User: The only tryptophan in my target, a DUF3253 domain-containing protein from Streptomyces, sits in a loop at the site for a 94-residue minibinder.

Target: MDFNITAQEEALLLRIREDLHAGSTPREDDLAAELGDEVRGRVRSLGARGWLVVRPAPDGTVYVEGLSSLAESALSNRRDVGDQ

Starting binder: SLEEELLEEVSEEELDKLSPYEQTRLFYRKVNFILWVEAEGEISEKQRRMVRATRRTIKVLKRRFKRGERKSKDPNLRKILRENAREAERILSQ

Backbone model:
């Protein structure tokens, strides 16, 4: 089983999760404006790998509608890794 | 090709070669494809065929997720499979 994500990808997933829990659906453009353009590749890669639920917007950006069940599990398990 | 792959339903034989985690990744990729096509205003006949094949694959995956949840003793995997089945039902009912 392959749950390997980079620290940068994990940080992005956590940032997205904050927005989703606050009731927002983050836009790729807004994430890039806040965090830098390299984030667009991360969003696209995570979507292509099945970690994000993504939808194109009419203006050409991408909305992140949710985390997949895999991403949610990976974030929870990282918090629990020390507990054996 | 990628387009030819999208025109065909993923067979049960192909799915049997995938772990539950790999099937979950495939499922979310199929969900994202549906959402991508639904966001376009005009869709081609080829895109309609791809959506139908994708929905058939999602139906098969939903059954497998429900069965896997019932059989798995791993609570983490059970939660993943339950969430997958719930999302599949949402997508298929649209």
């Amino acid at each position: 089983m392959d749950f390997n994500i980079t620290a940068q990808e994990e940080a992005l997933l956590l940032r997205i999760r904050e927005d989703l829990h606050a009731g927002s659906t983050p836009r790729e453009d807004d994430l890039a404006a806040e965090l830098g353009d390299e984030v667009r590749g991360r969003v696209r890669s995570l979507g292509a790998r099945g970690w994000l639920v993504v939808r194109p917007a009419p203006d050409g950006t991408v909305y992140v509608e949710g985390l997949s069940s895999l991403a949610e599990s990976a974030l929870s398990n990282r918090r629990d890794v020390g507990d054996q | 090709s990628l387009e030819e792959e999208l025109l065909e339903e993923v067979s049960e034989e192909e799915l049997d070669k995938l772990s539950p985690y790999e099937q979950t990744r495939l499922f979310y990729r199929k969900v994202n494809f549906i959402l991508w096509v639904e966001a376009e205003g005009e869709i081609s006949e080829k895109q309609r065929r791809m959506v139908r094949a994708t929905r058939r694959t999602i139906k098969v995956l939903k059954r497998r997720f429900k069965r896997g949840e019932r059989k798995s003793k791993d609570p983490n995997l059970r939660k993943i499979l339950r969430e997958n089945a719930r999302e599949a039902e949402r997508i298929l009912s649209q």

How do they meet?

Reply: Binder helix 3 runs across the site, with Y28 and N32 hydrogen-bonding to target backbone, while helix 5 meets target S69 and S73. All structures and binding outcomes here are computed, and none is confirmed by measurement. Residues belong to the binder unless I mark them as the target's.

User: Do R29→K, L35→M and E83→N together compromise binding relative to the start?

Reply: Yes, severely, in the prediction. Originally R29 rests against target A48, E83 against target S69, and L35 grazes the target strand around V53. The variant has no reliable placement, so the cause is unclear. The start remains the working design.

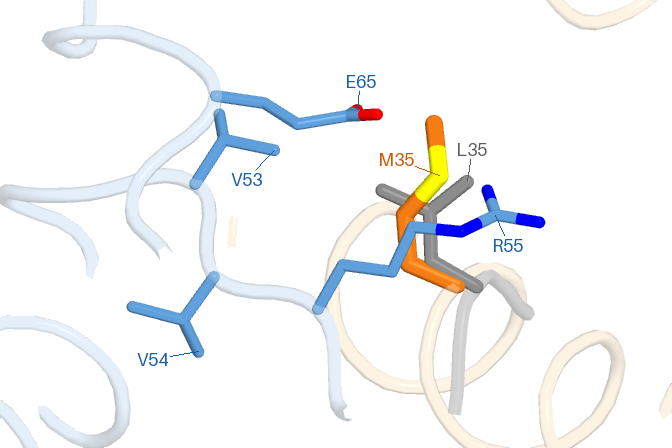
L35→M near target V53, V54, R55 and E65, with the old side chain gray, the new one orange and target residues blue. Only one of the repeated predictions is pictured each time, with dashes for its possible hydrogen bonds; the text follows the consensus of the predictions, so the two can differ.

User: Does the L35→Y variant represent an improvement?

Reply: Yes, a predicted improvement. Where leucine hardly reaches, tyrosine lies against target V53 and R55, suggesting that the larger ring fills a gap beside helix 3. E38 also gains a salt bridge to target R55, though N32 loses some packing against target V54. Y35 joins the working design.

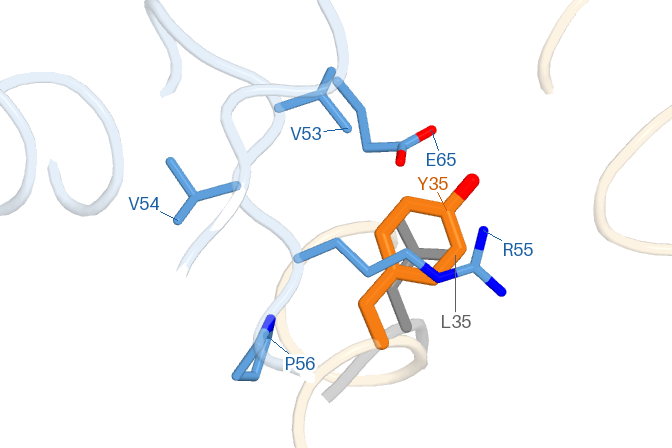
L35→Y near target V53, R55 and P56.

User: What's the likely effect of Y21→K with R25→F?

Reply: Likely a loss in binding. On helix 3, K21 keeps the tyrosine's contacts with target F3 and L70. F25 retains the arginine's contact with target L70 and adds target M1, F3, R49, G50 and the tryptophan, W51. That broader contact doesn't explain the loss.

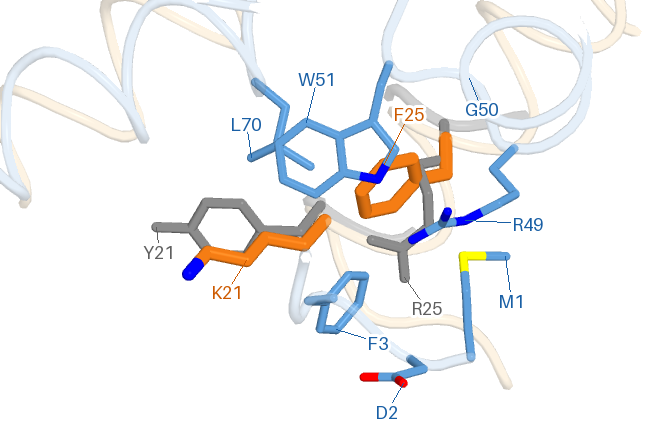
R25→F and Y21→K near target F3, W51 and L70.

User: Rate Y21→K with K30→A as positive, negative or null for affinity.

Reply: Null, most likely. K21 again touches target F3 and L70, and position 30 has no lasting target contact with either side chain. R25 shifts from target L70 to target M1 and R49. Neither change is kept.

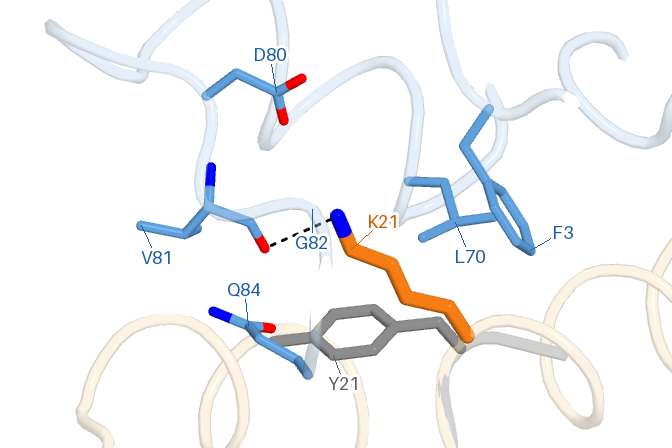
Y21→K near target F3 and L70.

User: Does the variant with Y28→F and R29→Y enhance binding?

Reply: No, it greatly reduces predicted binding. F28 still sits against target G50, V53 and S68, but lacks the hydroxyl that bonds to the backbone of target S69. Y29 keeps the contact with target A48, while E83 leaves target S69. The missing hydrogen bond is a plausible cause, though Y29 may contribute.

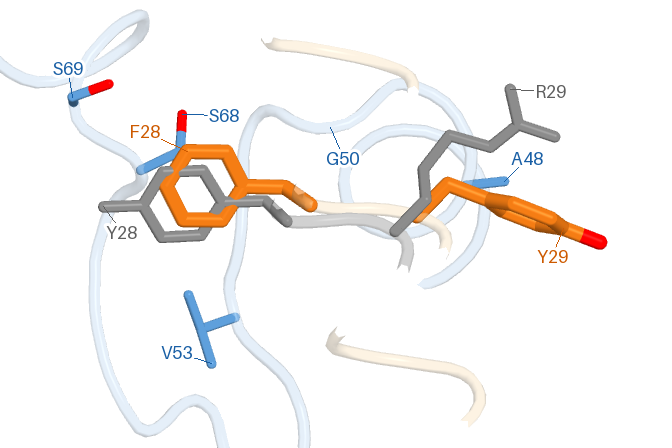
Y28→F and R29→Y near target A48, V53 and S69.

User: Do T24→L, R29→H and N76→S compromise binding?

Reply: Yes, the predicted loss is large. In the working design, T24 brushes target S69 and L70, R29 meets target A48, and N76 on helix 5 hydrogen-bonds to target S73. The variant's position is too uncertain to show which change matters.

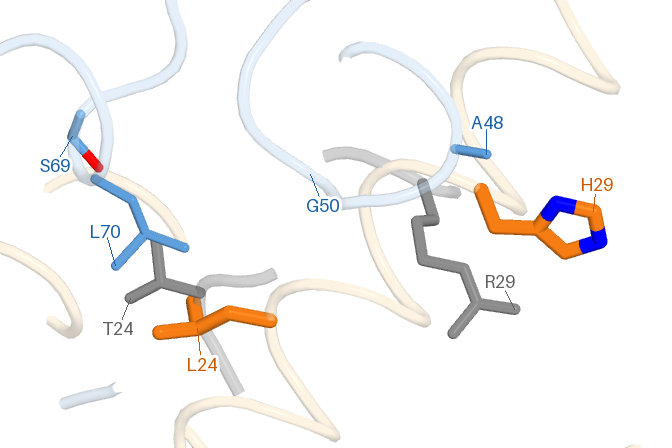
R29→H and T24→L near target A48, S69 and L70.

User: Is combining Y28→L, N32→D and N76→E an improvement?

Reply: No, a major computed regression, with no dependable complex. All three original residues make hydrogen bonds: Y28 to target S69, N32 to target G47, L52 and V54, and N76 to target S73. Disturbing any of these could be costly.

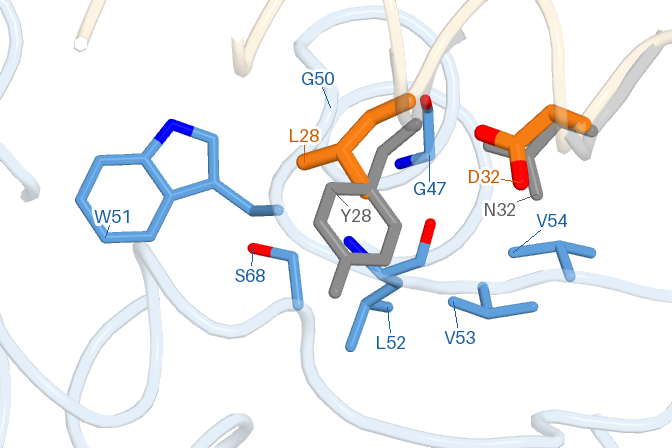
Y28→L and N32→D laid onto the earlier design's pose, near target G47, L52, V53 and V54.

User: What's the likely effect of Y21→K alone?

Reply: Likely no real change. Lysine touches target F3 and L70 as tyrosine does, perhaps because its carbon chain can stand in for the ring. E22 picks up target F3 and R25 picks up target R49, but the working design keeps Y21.

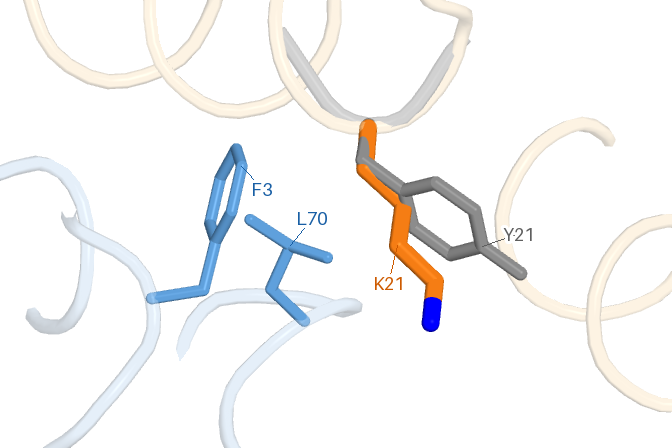
Y21→K beside target F3 and L70.

User: How do Y28→Q, R29→Q and E83→Q together rate for affinity?

Reply: Strongly negative, most likely. The changes remove the ring lying on target G50, V53 and S68, and replace the side chains touching target A48 and S69. No trustworthy arrangement emerges, and the three effects can't be separated.

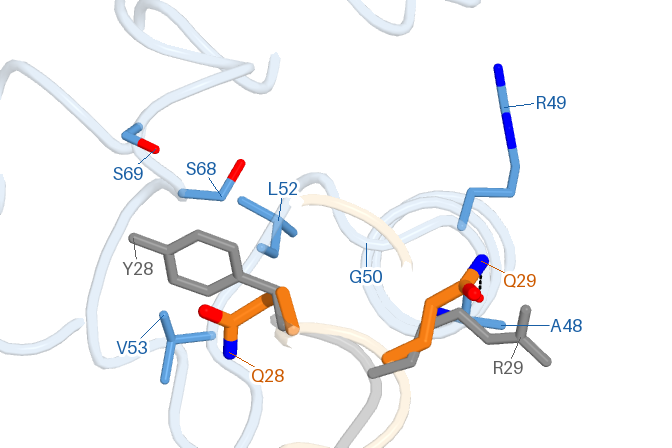
Y28→Q and R29→Q near target A48, G50, V53 and S68.

User: Do T24→L, Y35→Q and N76→T enhance binding?

Reply: No, modelled binding falls sharply, and the binder finds no clear position. Losing the ring against target V53 and R55 may hurt, but so may enlarging T24 beside target L70 or altering N76's bond to target S73.

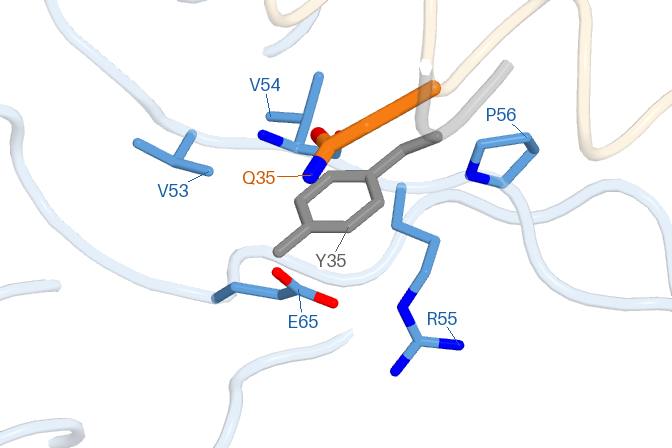
Y35→Q near target V53, R55 and E65.

User: Does R25→Y compromise binding?

Reply: Yes, heavily, by prediction. Arginine touches target L70, and tyrosine extends this to target M1, F3, G50 and W51. Farther along the helix, E38 loses its salt bridge to target R55, which may contribute. The local contacts alone don't explain the drop.

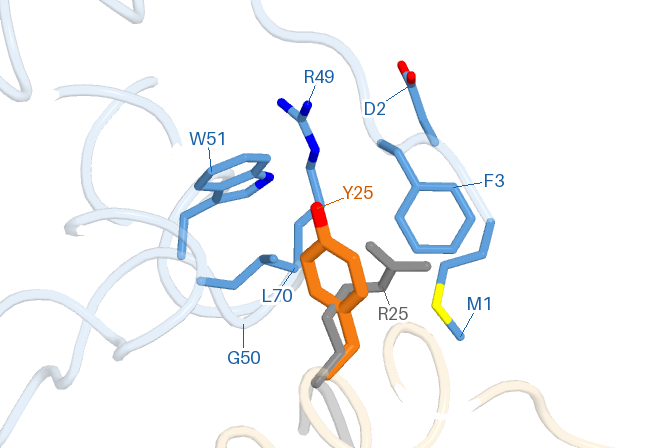
R25→Y near target M1, F3, W51 and L70.

User: Does Y35→R with E83→L represent an improvement?

Reply: No, a large predicted regression. R35 forms a salt bridge with target E65, but gives up target V53 and puts a positive charge beside target R55, whose bridge to E38 disappears. L83 still touches target S69, while R25 leaves target L70. Repulsion is a reasonable suspect, though neither change is isolated.

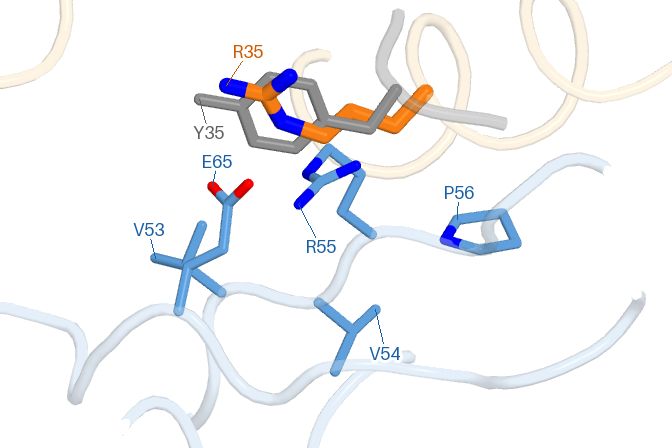
Y35→R near target V53, R55 and E65.

User: What's the likely effect of N32→D alone?

Reply: Likely a large loss, with no convincing bound arrangement. Asparagine bonds to the backbone of target G47, L52 and V54, and its amide can both donate and accept hydrogen bonds. Aspartate is similar in size but only accepts, and its negative charge would probably face backbone oxygens.

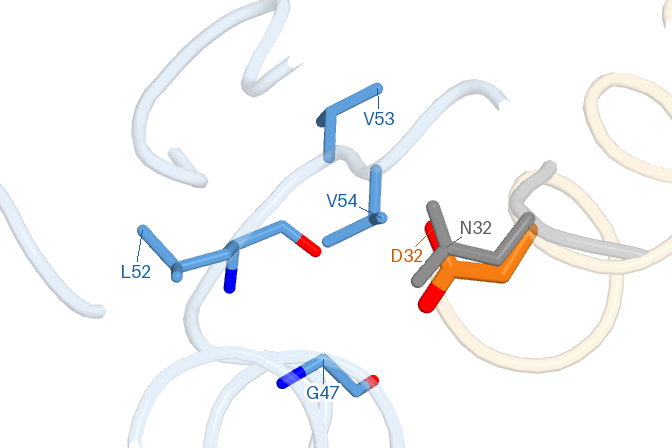
N32→D laid onto the earlier design's pose, near target G47, L52 and V54.

User: Is I80→L positive, negative or null for affinity?

Reply: Negative, most likely. On helix 5, isoleucine touches target S69 and S73, whereas leucine keeps only the former. E83 also loses target S69, although R25 gains target R49. Isoleucine's branching may fit this surface better.

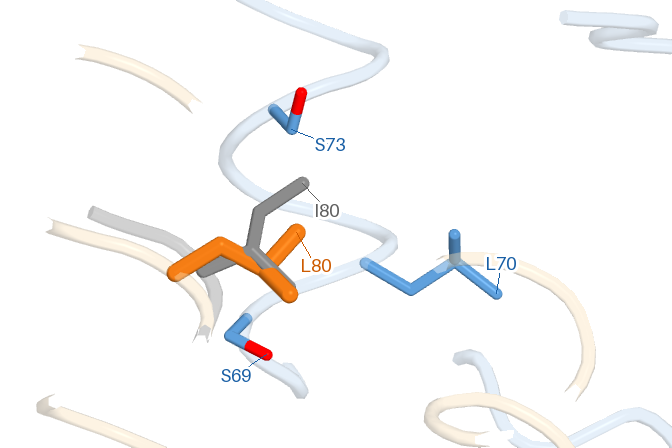
I80→L near target S69, L70 and S73.

User: Does the variant with Y21→K, R25→F and W36→E enhance binding?

Reply: Yes, it enhances predicted binding, and all three changes enter the working design. K21 keeps target F3 and L70, while F25 spreads from target L70 onto target M1, F3, G50 and W51. That pair fares worse by itself, so W36→E makes the difference in this setting. Both W36 and E36 only skim target P56, so the contacts don't show why.

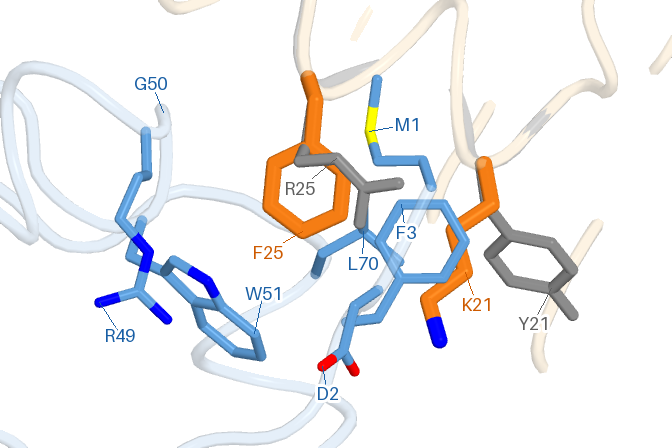
R25→F and Y21→K near target M1, F3, W51 and L70.

User: Do K21→I and N32→L compromise binding relative to this working design?

Reply: Yes, a steep loss is predicted, with no reliable placement. Leucine's side chain cannot make the asparagine's bonds to target G47, L52 and V54. That fits the aspartate result, though I21 could also disturb the contact with target F3 and L70.

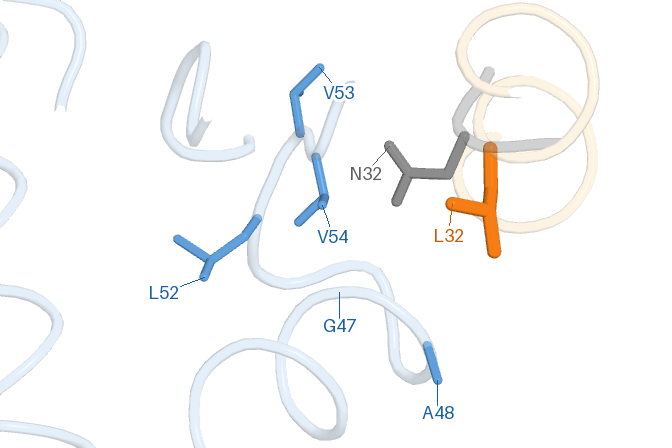
N32→L laid onto the earlier design's pose, near target G47, L52 and V54.

User: Is E22→G with I80→R an improvement?

Reply: No, computed binding is far worse, and the complex is uncertain. Glycine removes a side chain touching target M1 and F3 and may loosen helix 3. Arginine puts a long, charged group where isoleucine meets target S69 and S73. Either could be responsible.

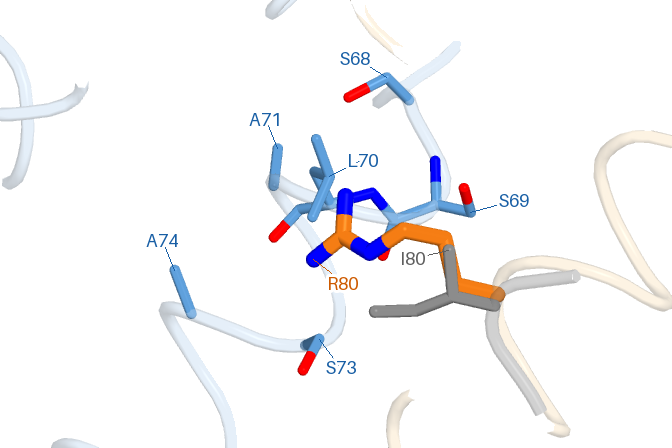
I80→R laid onto the earlier design's pose, near target S69, L70 and S73.

User: What's the likely effect of F27→L with N84→D?

Reply: Likely a gain, and both changes are kept. Position 27 on helix 3 makes no persistent target contact before or after. On helix 5, D84 preserves the asparagine's hydrogen bond to target S69, while I80 loses its contact with that serine. A charged acceptor might strengthen the bond, or L27 might alter the binder's internal packing, so neither gets sole credit.

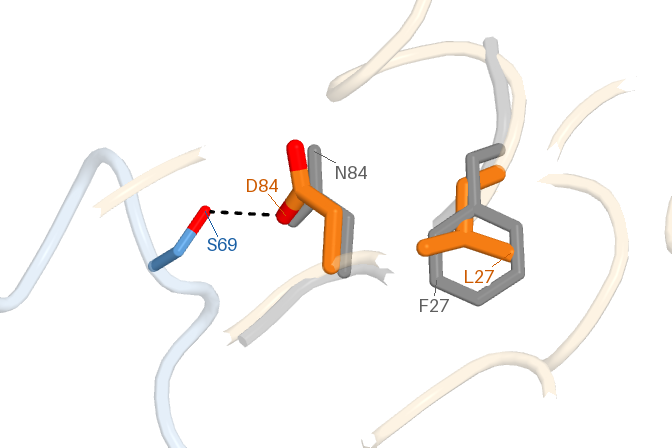
N84→D and F27→L shown with target S69.

User: Which design is best overall?

Reply: The one carrying Y21→K, R25→F, F27→L, L35→Y, W36→E and N84→D. It has a confidently modelled interface and is predicted to bind far better than the start.

Final binder: SLEEELLEEVSEEELDKLSPKEQTFLLYRKVNFIYEVEAEGEISEKQRRMVRATRRTIKVLKRRFKRGERKSKDPNLRKILREDAREAERILSQ

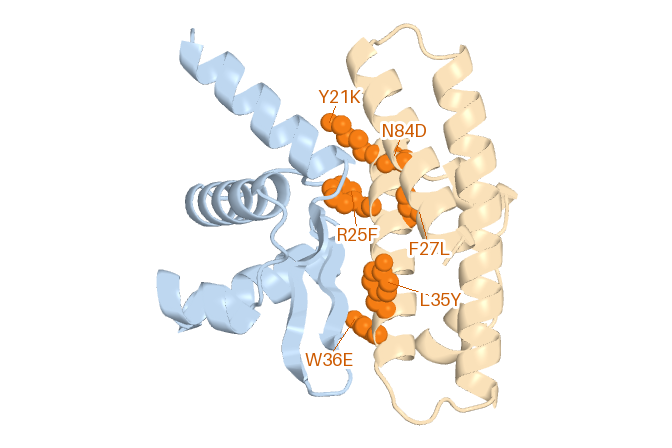
The final complex, with the target pale blue, the binder pale orange and side chains that differ from the start as orange spheres.

User: What does this target want from a binder?

Reply: The predictions favor a helix that pairs hydrogen bonds to target backbone with aromatic packing. That means asparagine at 32, probably tyrosine at 28, and tyrosine at 35 against target V53 and R55, with E38 nearby for a salt bridge. Position 21 accepts tyrosine or lysine. Phenylalanine at 25 covers the patch around target W51, but appears in an improved design only alongside glutamate at 36. On helix 5, they favor isoleucine at 80 and a hydrogen-bond acceptor at 84 for target S69, with aspartate doing well alongside L27.

They disfavor aspartate at 32, leucine at 80, tyrosine introduced alone at 25 and, less certainly, a positive charge beside target R55. A side chain that touches more of this target does not necessarily improve predicted binding.